Q: The target is small ribosomal subunit protein uS10: MSLASRRKVRIRLYGTNPADLDQVAREIVDLAKKMGVAVRGPIPLPTKRLMVTVRRAPSGQGYHTFDHWELRISKRLIDIEASERVLRRLMTIRVPDTVKIELQLI

The starting nanobody, numbered sequentially along its chain, is: QVQLQESGGGLVQPGGSLRLSCAASGFEDSASALSWVRQAPGEGREWVSAITWNGGIYYYADSVKGRFTIARDNVKNTLYLLMDSLKSDDTAVYYCARADLFSPRLSAFDIWGQGTQVTVSS

Structure prediction before any mutation:
């Protein structure tokens, strides 16, 4: 079988709130199923962990201590069969501020 | 009427940076995406990057991923393309373009700006 006529959209989802991320991922998968297109995922990818160091908020005393905060960026991967109709319907998905979606045409 | 006006192009050395801007006047409708499209001399147009109106969904061509950053300022109705690590093959006229829906096909864009020239040469 030739796969030359197949095209895929790879959808990378990033988020700091895993619940929001998984809800958006479910909406994408449900959209694909409603349209009868092939979908693979959501596949969890390794979480990116960033350490952010900030000074404690001061009231005029010296800065004797720092707070260390960890930012966690959860990631998901979804591959969908590409078509113009599918891509247009993806635009209807409501994306919370905690989630970013990157599209890649394969 | 809706109009797109690009600016920020110029001559830059390889490895340099530029920021392109696209001012959208008369813009306030159901359009959901703005794009950057470029055309090198003697070549067809290439879809470089796009972003939805709310900034939640974006696209980069493989040739620019990691080097270019698209951004929107919804208060000023301005689209940006931050270009870093520029190469000679980035030389092109860069257009801002809009479609009613996010689409990878250039024929779906109904509004185009005039273009801004980016030249990368030593």
């Amino acid at each position: 079988m030739s796969l030359a006529s197949r095209r895929k959209v790879r959808i990378r989802l990033y988020g700091t709130n895993p619940a929001d991320l998984d809800q958006v991922a479910r909406e994408i998968v449900d959209l694909a199923k409603k349209m009868g297109v092939a979908v693979r995922g959501p596949i969890p990818l390794p979480t990116k962990r960033l350490m952010v160091t900030v000074r404690r908020a001061p009231s005029g005393q010296g800065y004797h201590t720092f707070d260390h905060w960890e930012l966690r960026i959860s990631k998901r991967l979804i591959d969908i069969e590409a078509s113009e109709r599918v891509l247009r319907r993806l635009m209807t998905i409501r994306v919370p501020d905690t989630v970013k979606i990157e599209l890649q045409l394969i | 009427q809706v109009q797109l006006q690009e600016s920020g192009g110029g001559l830059v050395q390889p490895g340099g940076s530029l920021r392109l801007s696209c001012a959208a006047s008369g813009f306030e409708d159901s359009a959901s995406a703005l794009s950057w499209v470029r055309q090198a001399p003697g070549e067809g147009r290439e879809w470089v990057s796009a972003i939805t109106w709310n900034g939640g969904i974006y696209y980069y061509a493989d040739s620019v991923k990691g080097r270019f950053t698209i951004a929107r300022d919804n208060v000023k109705n301005t689209l940006y393309l931050l270009m870093d690590s520029l190469k000679s093959d980035d030389t092109a006229v860069y257009y801002c373009a809009r479609a009613d829906l996010f689409s990878p096909r250039l024929s779906a864009f109904d509004i185009w700006g005039q273009g801004t020239q980016v030249t990368v040469s030593s």

A: All structures and effects on binding here are computed, not measured, and reflect how a structure prediction model judges the interface.

Q: What does proline in place of Phe102 in the binder's CDR3 do?

A: Predicted binding is reduced. Phenylalanine rests against target Met91 and Leu103, whereas the proline design cannot be placed reliably. Lost hydrophobic contact or a constrained loop could be responsible. The starting design remains the reference for comparison.

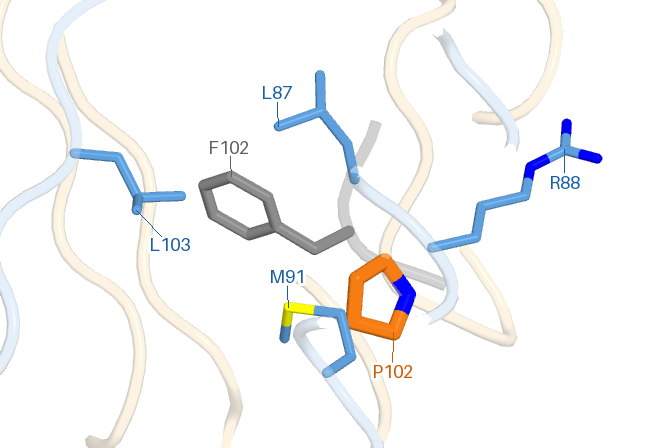
Proline (orange) in place of Phe102 (gray) is overlaid on the earlier pose, with target Met91 and Leu103 in blue. These views use one predicted model apiece and draw its polar contacts as dashes; the text follows the consensus of the predictions, so the two can differ.

Q: And valine in place of Tyr59, in CDR2?

A: This design is predicted to bind more tightly and becomes the reference. Tyrosine touches target Leu105, while valine meets Leu103. A compact hydrophobic side chain may fit better against this strand.

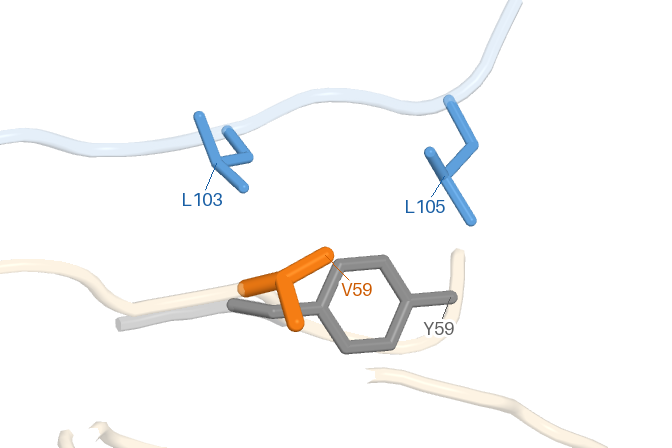
Valine replaces Tyr59 near target Leu103 and Leu105.

Q: What about asparagine in place of Gly56, also in CDR2?

A: The modelled interaction gets stronger, so asparagine is kept. Glycine offers only a backbone hydrogen bond to target Ile101. Asparagine retains it, touches target Val95, and hydrogen-bonds to Lys100 and the backbones of Val95 and Pro96. That appears to outweigh binder Thr52 losing contact with target Met91.

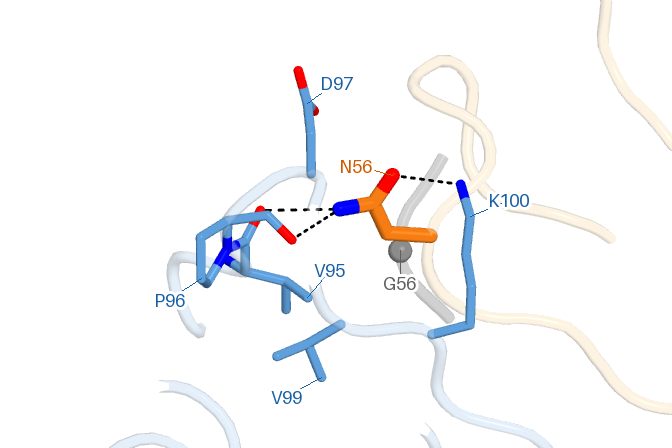
Asparagine replaces Gly56 near target Val95, Pro96 and Lys100.

Q: Suppose CDR2 takes asparagine in place of Ile57 and tyrosine in place of Val59?

A: Predicted binding is greatly reduced, and both are dropped. Binder Ile57 lies against target Val95, Ile101 and Leu103, and Val59 against Leu103 and Leu105. The new design has no dependable pose. A polar amide probably suits this hydrophobic patch poorly, but the two effects are not separated here.

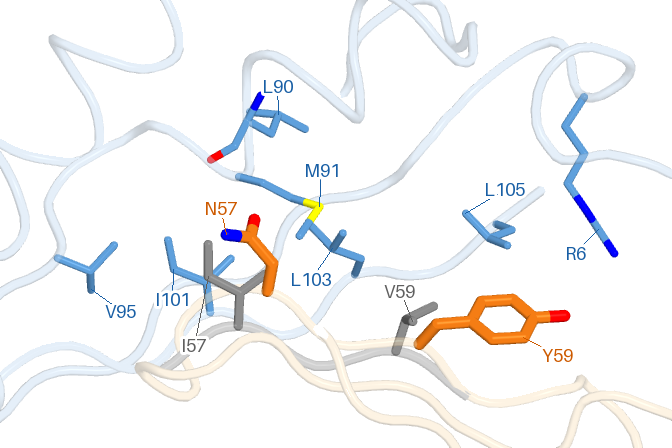
Asparagine and tyrosine replace Ile57 and Val59, overlaid on the earlier pose near target Val95, Ile101, Leu103 and Leu105.

Q: How does tyrosine in place of Arg105, in CDR3, fare?

A: It is predicted to bind more weakly, so arginine stays. Arginine touches target Ser2 in the reference and forms a salt bridge with Glu84 in the starting design. Uncharged tyrosine finds no consistent partner.

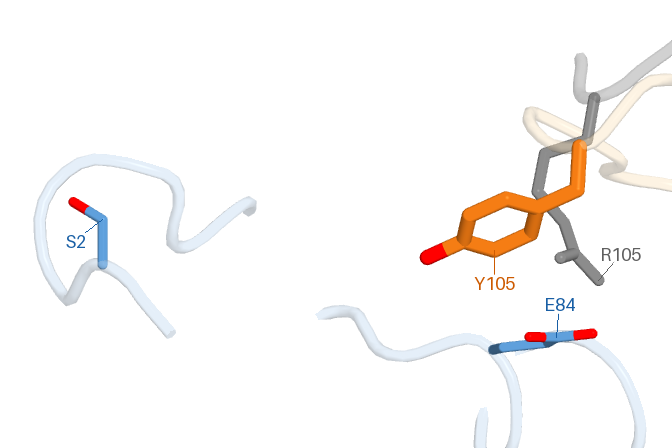
Tyrosine replaces Arg105, shown with target Ser2 and Glu84.

Q: And isoleucine in place of Tyr58, in CDR2?

A: The modelled interaction gets much weaker, and tyrosine stays. Its backbone hydrogen-bonds to target Ile101 and Leu103, as neighboring strands do in a sheet, and it lies against Ile101 and Glu102. With isoleucine, no reliable arrangement emerges.

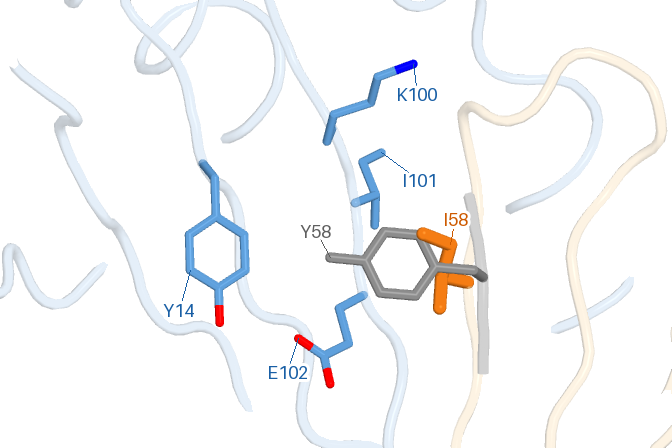
Isoleucine replaces Tyr58, shown with target Ile101 and Glu102.

Q: What about isoleucine in place of Ala33 in CDR1, with leucine in place of Thr52 in CDR2?

A: Predicted binding falls sharply, so neither is kept. In the reference, Ala33 only grazes target Met91 and Thr52 has no consistent contact. The new design's placement is uncertain. Crowding by either larger side chain is a possible cause.

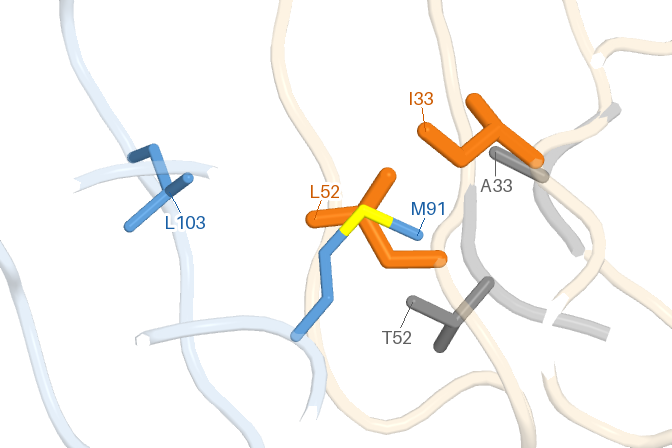
Isoleucine and leucine replace Ala33 and Thr52, overlaid on the earlier pose near target Met91 and Leu103.

Q: What happens with isoleucine in place of Phe102, in CDR3?

A: Predicted binding is improved, making this the reference. Isoleucine keeps the contacts with target Met91 and Leu103, so an aromatic ring seems unnecessary. Binder Thr52 regains target Met91, while binder Ile57 loses Val95. The smaller side chain may let the loops settle more snugly.

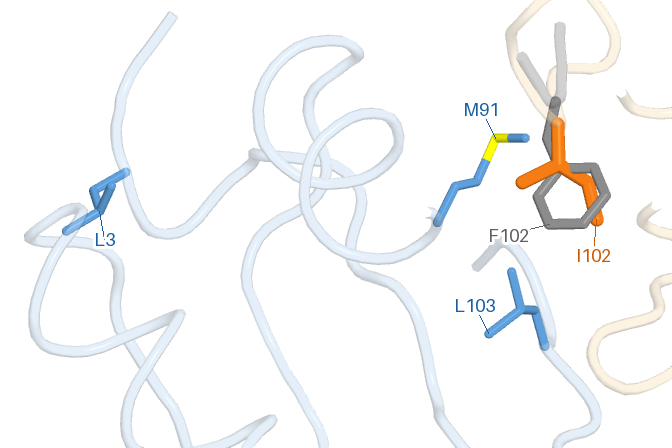
Isoleucine replaces Phe102 near target Met91 and Leu103.

Q: And serine in place of Asn54 in CDR2, with isoleucine in place of Leu101 in CDR3?

A: The design is predicted to bind more tightly, and both carry forward into the reference. The contacts do not explain why. Position 54 has no stable partner either way, and both residues at 101 touch target Glu84, Leu87 and Arg88. Binder Asn56 even loses its hydrogen bond to target Val95. Neither substitution can be credited alone.

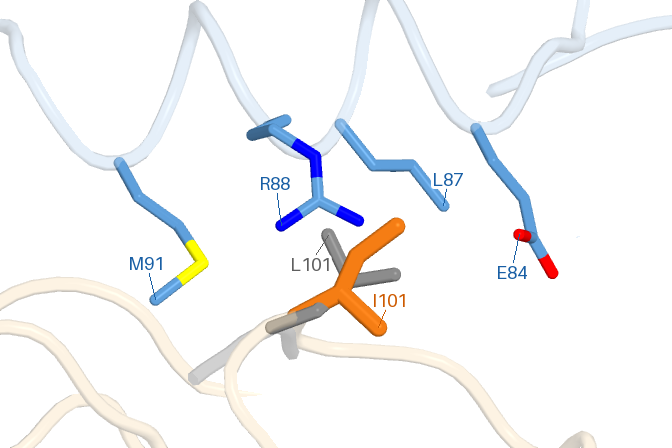
Isoleucine replaces Leu101 near target Glu84, Leu87 and Arg88.

Q: What does valine in place of Asn56 do?

A: It weakens the modelled interaction, so asparagine stays. Valine keeps the contact with target Val95 and the backbone bond to target Ile101, which it now also leans on. Binder Ile57 gains target Leu90, but binder Asp100 loses a backbone hydrogen bond to Arg88. Extra hydrophobic contact is apparently not enough.

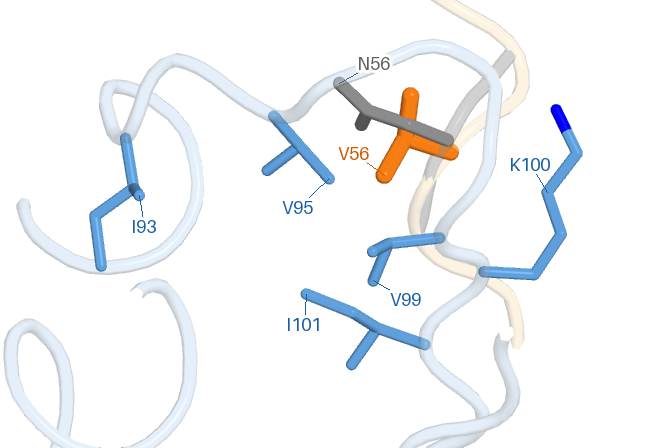
Valine replaces Asn56 near target Val95, Lys100 and Ile101.

Q: And tyrosine in place of Val59, on its own?

A: This design is predicted to bind much more weakly, and valine stays. Contact shifts from target Leu103 back to Leu105, and binder Asp100 loses its backbone bond to target Arg88. This supports the idea that a compact side chain fits better here.

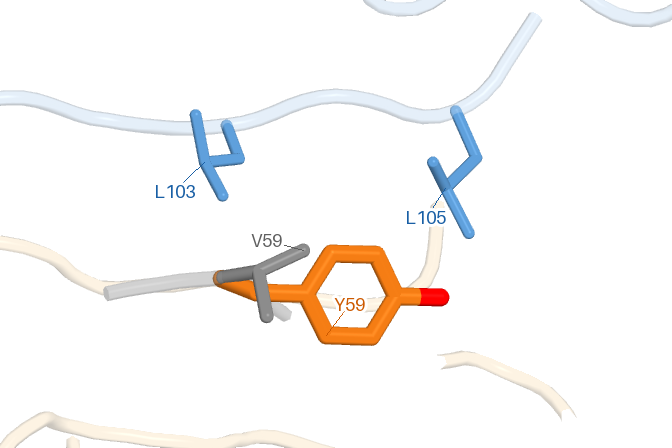
Tyrosine replaces Val59 near target Leu103 and Leu105.

Q: How about glycine in place of Asn56, with leucine in place of Ile102?

A: Predicted binding is reduced, and the reference stands. Glycine keeps the backbone bond to target Ile101 but gives up Val95, which binder Ile57 picks up. Leucine still touches target Met91 and Leu103, while binder Asp100 loses its backbone bond. The earlier comparison at 56 suggests glycine contributes, but leucine's effect is unresolved.

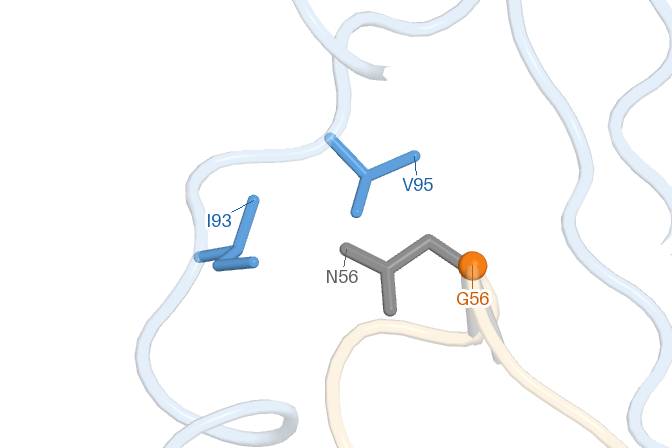
Glycine replaces Asn56 near target Ile93 and Val95.

Q: What about asparagine in place of Asp100, in CDR3?

A: The modelled interaction gets weaker, so aspartate stays. It holds target Arg88 through a salt bridge and a backbone hydrogen bond, whereas asparagine only brushes Arg88 and Met91. Since the two are similar in size, the negative charge probably matters.

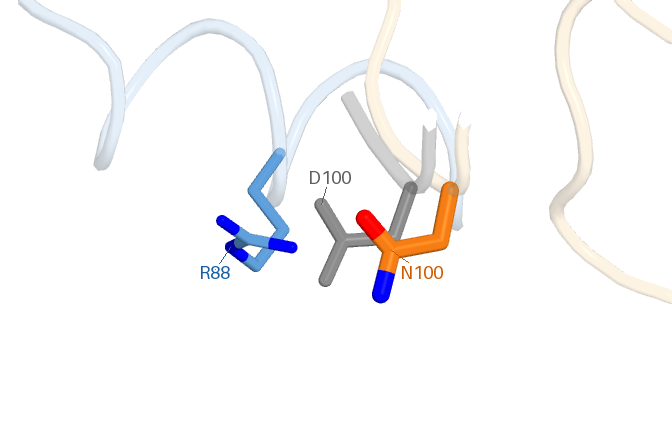
Asparagine replaces Asp100 near target Arg88.

Q: And threonine in place of Tyr58, with tyrosine in place of the binder's Ile101?

A: Predicted binding is greatly reduced, and neither carries forward. Threonine keeps the backbone pairing but no longer packs against target Ile101 and Glu102. The new tyrosine still meets target Glu84, Leu87 and Arg88, yet binder Asp100 loses its backbone bond and Arg105 its salt bridge to target Glu84. Either substitution could contribute.

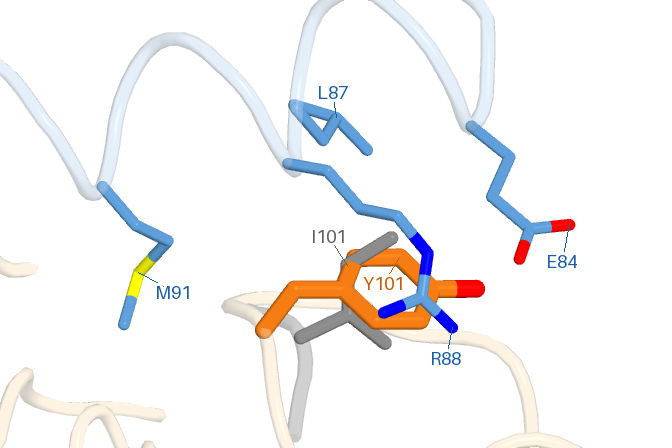
Tyrosine replaces binder Ile101 near target Glu84, Leu87 and Arg88.

Q: What does glutamine in place of Tyr58 do?

A: The design is predicted to bind far more weakly and is set aside. The backbone bonds survive, but packing against target Ile101 and Glu102 disappears, as does binder Asp100's backbone bond. Strand pairing alone seems insufficient without the broad ring.

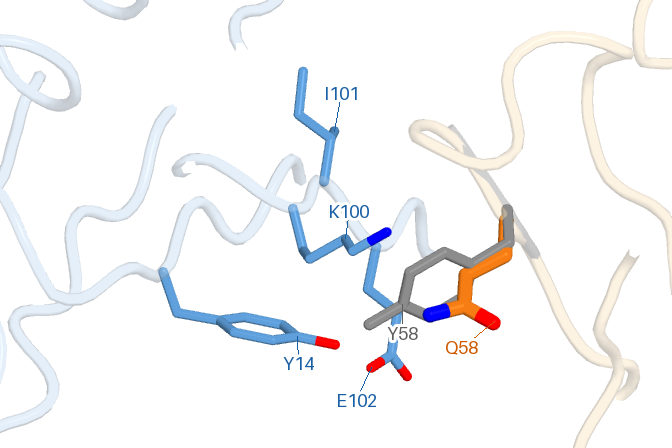
Glutamine replaces Tyr58 near target Tyr14, Ile101 and Glu102.

Q: And arginine in place of Tyr58?

A: Predicted binding drops steeply, so tyrosine remains. Arginine could in principle pair with target Glu102, but tyrosine's contacts along that strand give way to an uncertain pose. Like isoleucine and glutamine, it appears to be a poor stand-in for the ring.

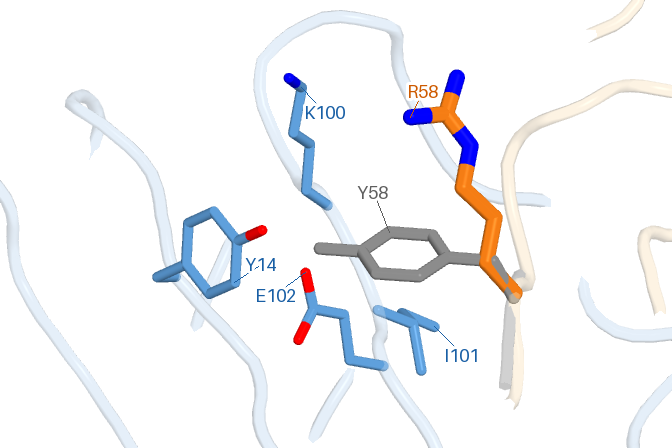
Arginine replaces Tyr58, shown with target Lys100, Ile101 and Glu102.

Q: Suppose CDR3 takes leucine in place of Ile101 and histidine in place of Arg105?

A: The modelled interaction gets weaker, and the reference holds. Leucine keeps isoleucine's contacts and adds target Met91. Histidine trades the salt bridge with target Glu84 for contact with Ser2 and a hydrogen bond to Leu3's backbone. Binder Pro104 also gains target Leu3, while Asp100 loses its backbone bond. The lost charge pair may matter, though neither substitution is isolated.

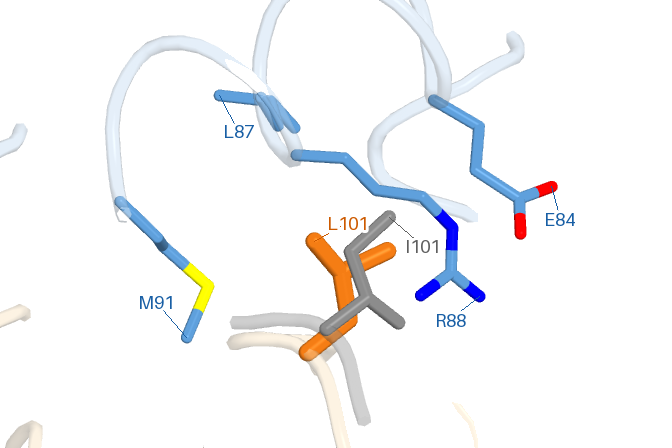
Leucine replaces binder Ile101 near target Glu84, Leu87, Arg88 and Met91.

Q: What about glutamate in place of Thr52, in CDR2?

A: Predicted binding is reduced, so threonine stays. Both touch target Met91, where a charge may be unwelcome. Binder Asn56 gains hydrogen bonds to target Val95 and Lys100, and Ile57 regains Val95. However, binder Asp100 loses its backbone bond and binder Ile101 loses target Leu87.

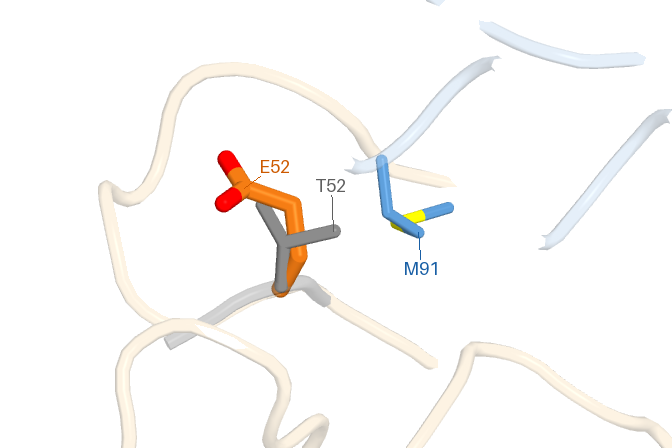
Glutamate replaces Thr52 near target Met91.

Q: Which design ranks highest overall?

A: The one carrying Ser54, Asn56, Val59, Ile101 and Ile102. It has a confidently modelled interface and is predicted to bind far more tightly than the start: QVQLQESGGGLVQPGGSLRLSCAASGFEDSASALSWVRQAPGEGREWVSAITWSGNIYVYADSVKGRFTIARDNVKNTLYLLMDSLKSDDTAVYYCARADIISPRLSAFDIWGQGTQVTVSS

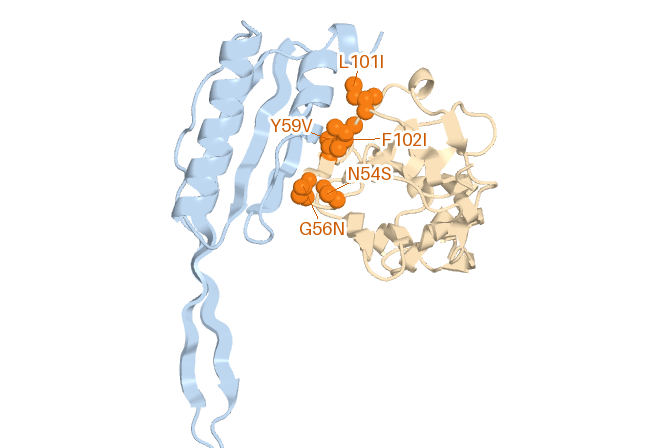
The final complex shows the target in pale blue, the binder in pale orange and the substituted side chains as orange spheres.

Q: What does this target want from a binder?

A: The predictions favor a CDR2 whose backbone pairs with the target strand at Ile101 and Leu103. In that loop they prefer asparagine at 56, hydrophobic isoleucine at 57, tyrosine's ring at 58 and compact valine at 59.

In CDR3, they favor isoleucines at 101 and 102, covering target Leu87, Met91 and Leu103, though the evidence for 101 comes only from paired substitutions. Charges flank this patch, with binder Asp100 meeting target Arg88 and binder Arg105 meeting target Glu84.

They argue against replacing the binder's Tyr58, removing either charge, or putting tyrosine at 59, proline at 102 or glutamate at 52. Added contacts alone are a poor guide, since several designs gain some and are still predicted to bind more weakly.